# Fitting a helical minibinder to a bacterial disulfide oxidoreductase

The chosen site on this bacterial disulfide oxidoreductase posed a problem of mixed chemistry. A binder had to cover aliphatic and aromatic side chains on the target's helices while accommodating nearby charges and a loop with exposed backbone polar groups.

Target sequence: MNLKEVNMKITADTILEEILTNYPETIPILARYGFYGVSCPAEMWASLKIVAQSRGILLEPLLDDLNRAIGTN

Starting binder, 83 residues: SEEAEAYVREFERYADRLLESPDPAYILRAARMLVRLYRIYRRVLPEAAEELREILIEVLRELAERAGISEEIREILEDVLAE

Here is the predicted structure of the unmutated complex.
């Protein structure tokens, strides 16, 4: 088990709906990556990895910023 | 604001995709999700809330005319109107 992964609340596999519902403070961070909300219902049910791939967003910087914003400590 | 307009535009695209879909089960599930998005955005983007609500109500009214989902959509619409 990787120590960094023990404290992450949002991962590549986290469903977008869960992120928006549980951590609405992430919304401005997603906007910095050009994501101004869901434009396709399928995105709500997709993992963050799938959404990032489809929109051309670099997953690792996004994950780092999201977890920093929600206070993973 | 320019940011608020971007959220409104994406919300409209979501609504348009519901109107374009022929699948009642997909429409109903996606409409419930759109209401949840509206409620989240109302809280974090209050300057856009009125426009988002207008879009939401308009699309729900149009969907309520469709056979196979009309009762379910009308219940959702009534909940939104009661807010």
């Amino acid at each position: 088990m990787n120590l960094k992964e023990v404290n992450m609340k949002i991962t590549a596999d986290t469903i977008l709906e869960e992120i928006l519902t549980n951590y609405p403070e992430t919304i401005p961070i997603l906007a910095r990556y050009g994501f101004y909300g869901v434009s396709c219902p399928a995105e709500m049910w997709a993992s963050l990895k799938i959404v990032a791939q489809s929109r051309g967003i670099l997953l690792e910087p996004l994950l780092d910023d999201l977890n920093r914003a929600i206070g993973t400590n | 604001s320019e940011e608020a307009e971007a959220y409104v535009r994406e919300f409209e695209r979501y609504a348009d995709r519901l109107l374009e879909s022929p699948d009642p089960a997909y429409i109903l599930r996606a409409a419930r999700m759109l209401v949840r998005l509206y409620r989240i955005y109302r809280r974090v983007l209050p300057e856009a809330a009125e426009e988002l609500r207008e879009i939401l109500i308009e699309v729900l009214r149009e969907l309520a005319e469709r056979a196979g989902i009309s009762e379910e959509i009308r219940e959702i619409l009534e909940d939104v109107l009661a807010e």

All structures and outcomes here were computed by structure prediction, and none was measured in an assay.

In the starting design, the binder's first helix followed the target loop from Y36 to C40. Its second helix faced target I27, P41, M44 and W45 and formed a salt bridge with target E17. Each mutant was made from, and compared with, the best design so far.

## L37S and I40V

The model said that L37S with I40V weakened the interface. On the second helix, binder L37 had rested against target V38 and M44, but serine kept only M44. Binder position 40 moved from the fringe of target L20, T21, P24 and I27 to meet E17 and M44 as the binder shifted, and the first helix lost contacts with the loop. Reduced hydrophobic bulk may have unsettled the fit, and the starting design was kept.

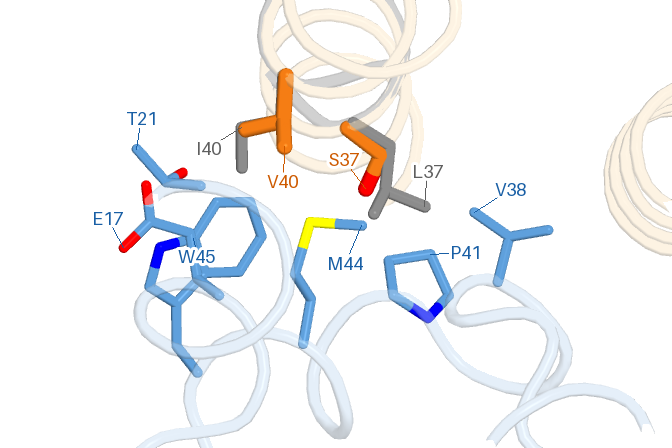
L37S and I40V near target E17, V38 and M44, with the old binder laid onto the new pose, old side chains gray, new ones orange and target residues blue. Only one of the repeated predictions is pictured each time, with dashes for its possible hydrogen bonds; the text goes by what most predictions agree on, which may be fewer bonds.

## A30I and V44W

After A30I and V44W, the predicted affinity was much lower. Binder residue 30 still touched target P41, while tryptophan at binder position 44 reached target E25 and P28, where valine had grazed P24 and I27. Contacts elsewhere with target S39 and W45 disappeared, suggesting that the added bulk disturbed the seating of both helices.

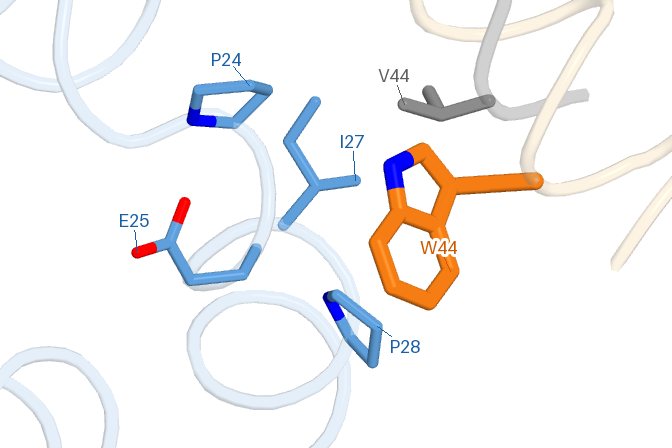
V44W beside target P24, E25, I27 and P28.

## R29K and Y41L

Predicted affinity fell with R29K and Y41L. Both second-helix positions kept their partners, lysine against target W45 and leucine against target I27. However, the binder shifted and its first helix lost contacts with target Y36 and S39. The smaller side chains may have supported the original orientation less well.

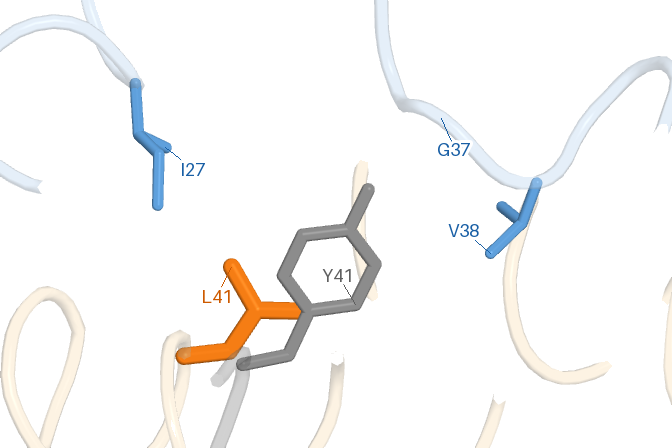
Y41L beside target I27, G37 and V38.

## L37I

The L37I change was neutral for predicted binding. Isoleucine met target V38 and M44 just as leucine had, so this hydrophobic patch appeared to accept either branching pattern. With no clear gain, leucine stayed.

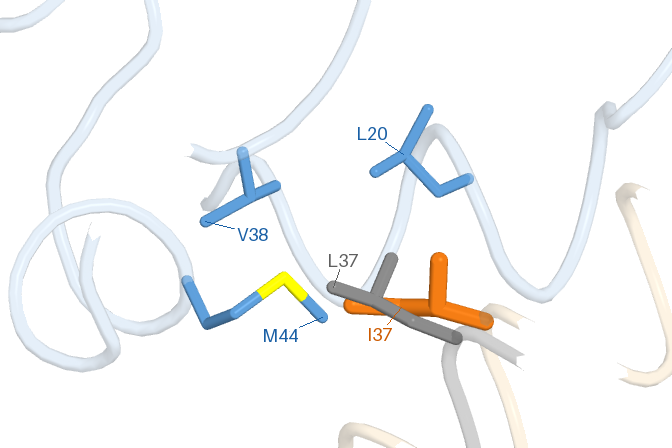
L37I beside target L20, V38 and M44.

## A6F and Y7I

According to the model, A6F with Y7I greatly weakened the interface. On the first helix, binder A6 and Y7 had both touched target Y36, and Y7 also reached I27. The mutant could not be placed reliably. Phenylalanine may have crowded the target's ring, but its effect was inseparable from that of isoleucine.

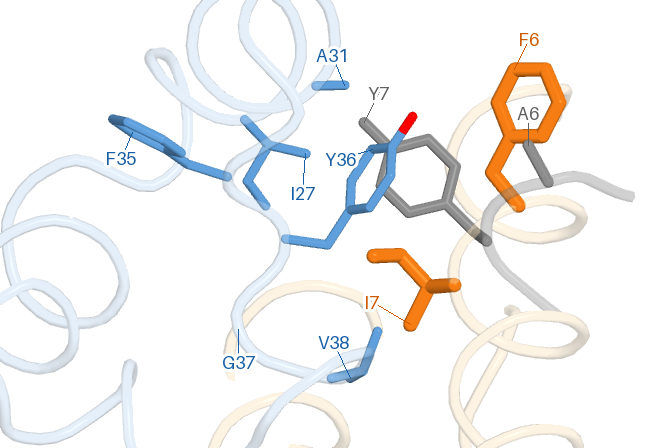
A6F and Y7I near target I27, F35 and Y36.

## R29M and Y41L

After R29M and Y41L, the expected affinity was far lower, and the binding arrangement became uncertain. Binder R29 had lain against target W45, and binder Y41 against I27. Y41L had fared less badly alongside lysine, hinting that a positive charge near the tryptophan ring was useful.

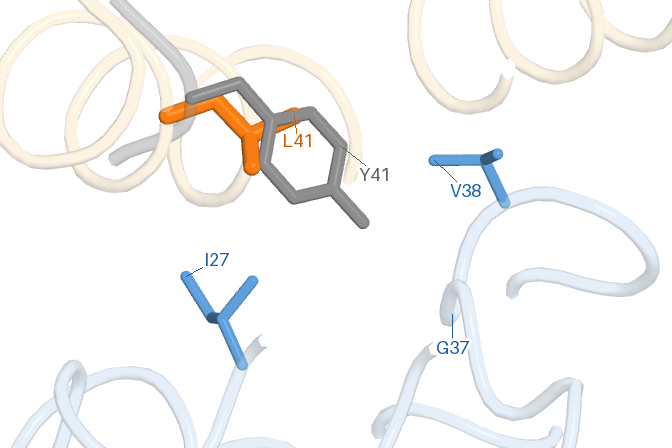
Y41L near target I27, G37 and V38.

## R17Q

Predicted affinity after R17Q was essentially unchanged. From the first helix, glutamine preserved arginine's hydrogen bond to the backbone of target S39 and its contact with C40. A neutral donor apparently served as well as a charged one, although contacts elsewhere rearranged. Arginine was retained.

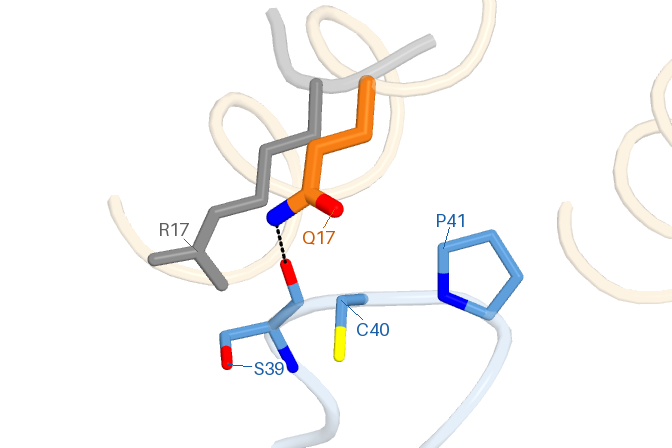
R17Q beside target S39, C40 and P41.

## Y7S and M33G

The Y7S and M33G changes were predicted to hurt binding severely. Binder Y7 had covered target I27 and Y36, while binder M33 had spanned target E17 and M44. No dependable complex emerged. Both helices lost side-chain surface at once, and glycine may also have destabilized the second.

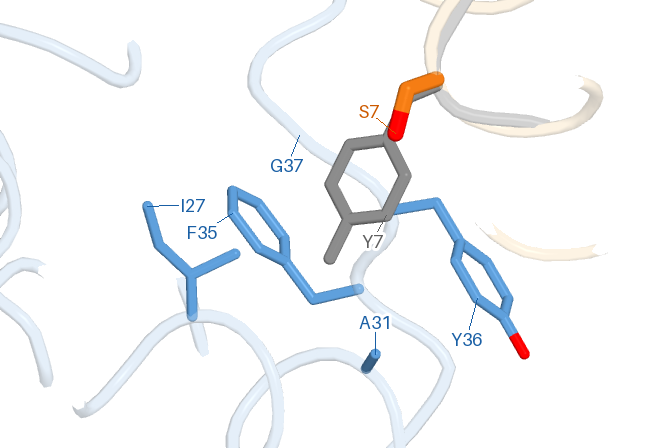
Y7S near target I27 and Y36, with the mutant laid onto the earlier design's pose.

## R13P and R43K

The model indicated that R13P with R43K weakened the interface. Proline kept binder position 13 against target S39, while lysine at binder position 43 gave up a marginal contact with target P24. Binder R17 lost its hydrogen bond to the S39 backbone, possibly because proline, which lacks an amide hydrogen, distorted the first helix.

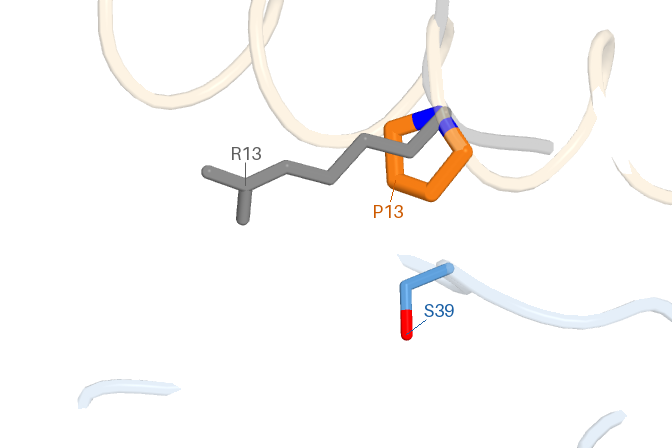
R13P beside target S39.

## R29I and A30I

After R29I and A30I, the computed affinity was much lower, with no trustworthy placement of the binder. Its R29 and A30 had met target W45 and P41, respectively. Adjacent beta-branched residues may have fitted poorly against these rings or strained the helix. Both mutants containing A30I fared badly, though each carried another mutation.

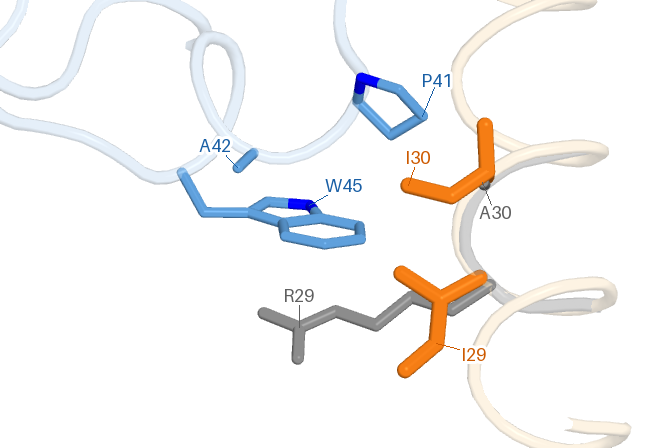
R29I and A30I near target P41 and W45, with the mutant laid onto the earlier design's pose.

## Y7A and R36K

Predicted affinity after Y7A and R36K was greatly improved. Alanine at binder position 7 only brushed target Y36 and no longer reached I27. Lysine at binder position 36 kept the salt bridge to target E17 but lost the hydrogen bond to T21. Meanwhile, binder E10 gained contact with target G37, and binder V44 with target P24.

Removing the tyrosine ring may have let the helices settle more favorably, although serine there had fared badly alongside M33G. Neither mutation could be credited alone, and both were carried forward in the new best design so far.

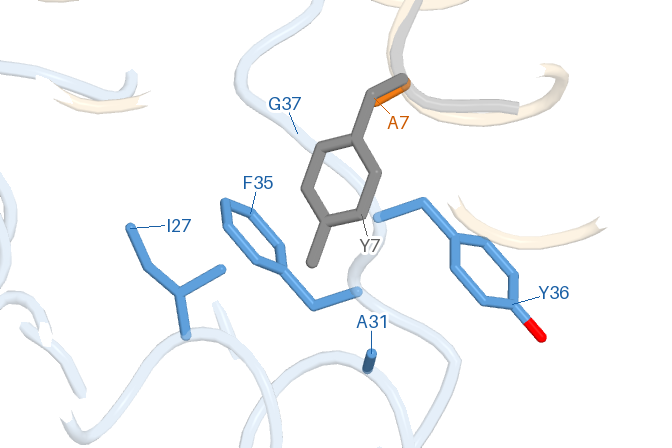
Y7A beside target I27, F35, Y36 and G37.

## I40R

The I40R change hurt predicted binding badly. In the best design so far, binder I40 sat against target L20, and with arginine the model found no convincing complex. This single mutation suggested that the nonpolar patch could not accommodate a long, charged side chain.

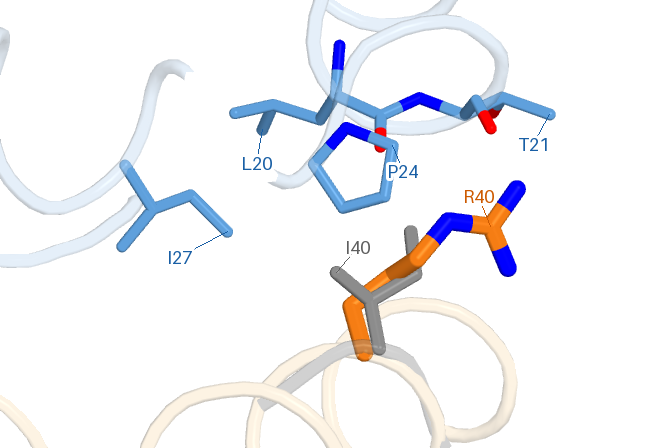
I40R near target L20, T21, P24 and I27, with the mutant laid onto the earlier design's pose.

## Y26L and K36R

The model said that Y26L with K36R sharply weakened the interface, leaving the binder's position unresolved. Binder Y26 had covered target P41 and W45, and binder K36 had paired with target E17. Since arginine had formed that salt bridge in the starting design, loss of the aromatic ring was a plausible cause, though an unproven one.

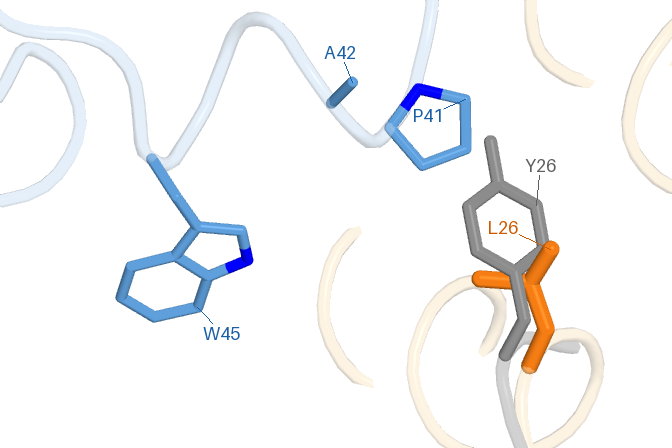
Y26L near target P41, A42 and W45.

## M33S

After M33S, the predicted affinity was higher. Methionine, on the binder's second helix, had by then been resting against target M44 and W45. Serine kept the M44 contact and formed a hydrogen bond to W45. Binder A30 also reached W45 and binder K36 drew against target E17, although binder E10 lost its hold on target S39.

A short hydroxyl side chain probably supplied a polar partner for the tryptophan while letting neighbors approach. M33S joined Y7A and R36K in the best design so far.

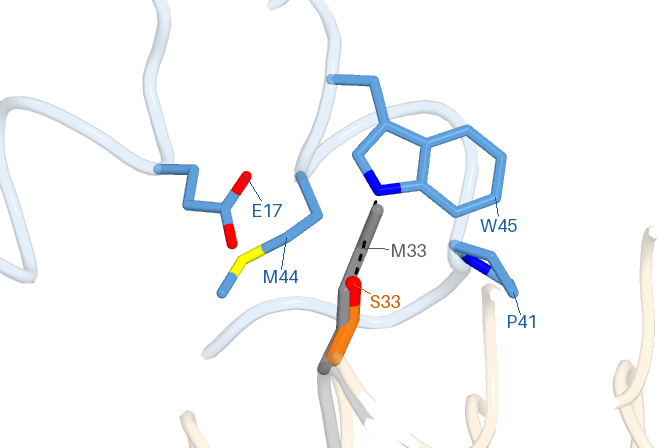
M33S beside target E17, P41, M44 and W45.

## Y14F and I40R

Predicted affinity dropped steeply with Y14F and I40R, and no reliable arrangement was found. On the first helix, binder Y14 had lain along target V38 through P41, with a backbone-to-backbone hydrogen bond to S39, while binder I40 had met target L20. Because I40R had been so damaging alone, this mutant revealed little about the tyrosine hydroxyl.

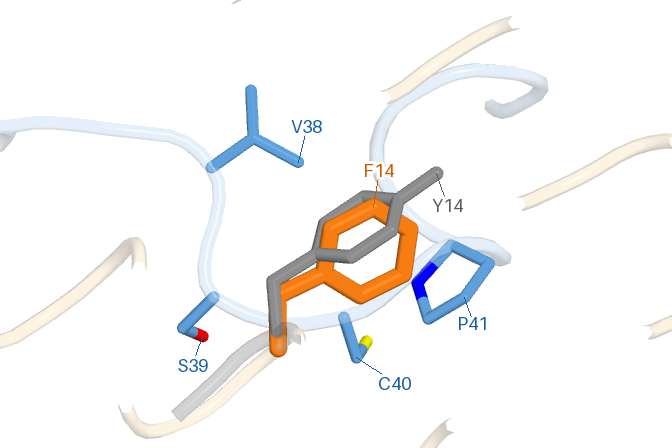
Y14F near target V38 through P41, with the mutant laid onto the earlier design's pose.

## Y14N

The Y14N change was expected to hurt binding greatly. Asparagine formed hydrogen bonds to the backbone of target V38 and C40 and still touched C40 and P41, but covered less of the loop than tyrosine. Binder E10 also lost target Y36, G37 and a salt bridge to R55. The new polar bonds apparently could not replace the ring's broad surface.

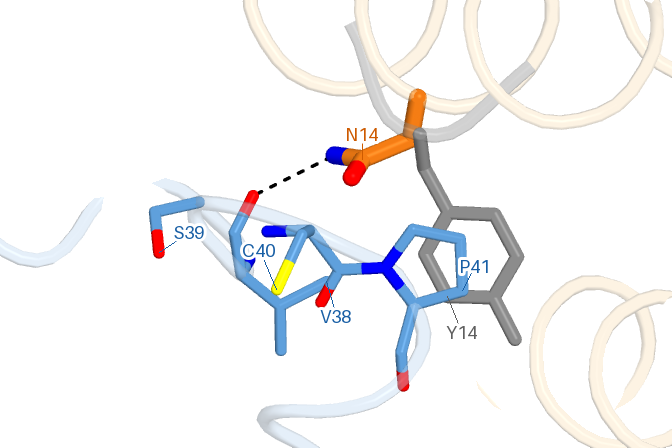
Y14N beside target V38, S39, C40 and P41.

## Y41F and V44K

In the model, Y41F with V44K greatly weakened the interface, and the binder's placement became doubtful. Binder Y41 and V44 had both leaned against target I27. Putting a charge beside that hydrocarbon seemed the likelier problem, but loss of the tyrosine hydroxyl could have contributed.

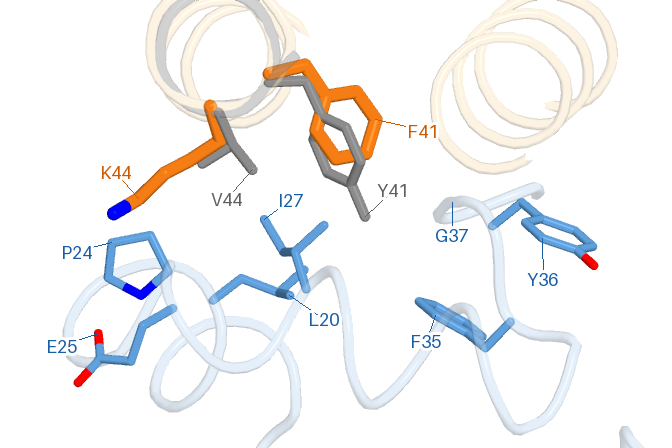
Y41F and V44K near target P24 and I27, with the mutant laid onto the earlier design's pose.

## A7W and E10M

After A7W and E10M, the predicted affinity was lower. Where binder A7 had skimmed target Y36, tryptophan reached I27, Y36 and G37. Methionine at binder position 10 kept the contacts with Y36 and G37 but could not form glutamate's salt bridge to target R55. The lost charge pair, the restored bulk or both may have outweighed the added contact.

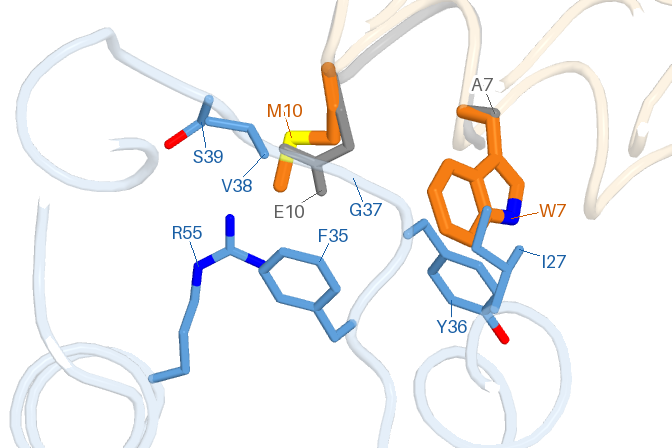
A7W and E10M near target I27, Y36, G37 and R55.

## What the target wants from a binder

The best design overall carried Y7A, M33S and R36K and was predicted, with a confident interface, to bind far better than the starting design.

Final binder: SEEAEAAVREFERYADRLLESPDPAYILRAARSLVKLYRIYRRVLPEAAEELREILIEVLRELAERAGISEEIREILEDVLAE

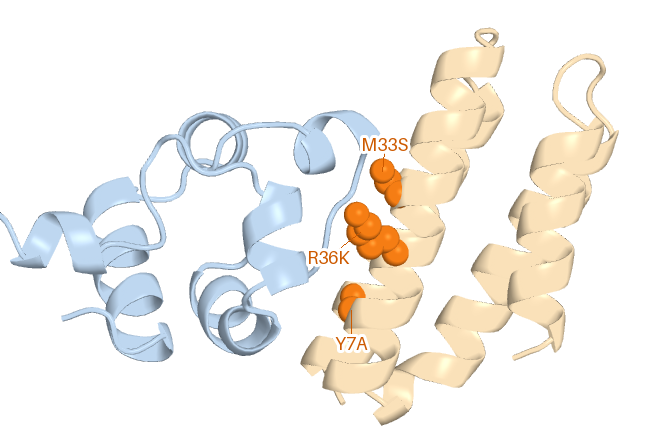
The final complex, with the target pale blue, the binder pale orange and side chains that differ from the start shown as orange spheres.

On the binder's first helix, the predictions favored a broad aromatic side chain at position 14, lying along target V38 through P41. Position 17 accepted arginine or glutamine. Alanine at 7 and glutamate at 10, paired with target R55, were supported only by double mutants.

On the second helix, they favored serine at 33, hydrogen bonded to target W45, leucine or isoleucine at 37 against V38 and M44, and nonpolar isoleucine at 40 against L20. Less direct evidence supported binder Y26, R29 and a small A30 around the target's P41 and W45 rings, binder K36 opposite target E17, and binder Y41 and V44 against target I27.

The clearest things to avoid were arginine at binder position 40 and a small polar replacement for binder Y14. Paired mutations also cautioned against bulk at 6 and 30, bulk or charge at 44, and proline or glycine within the contacting helices. Overall, the predictions favored hydrophobic cover with well-placed polar partners, and a larger side chain did not ensure a better fit.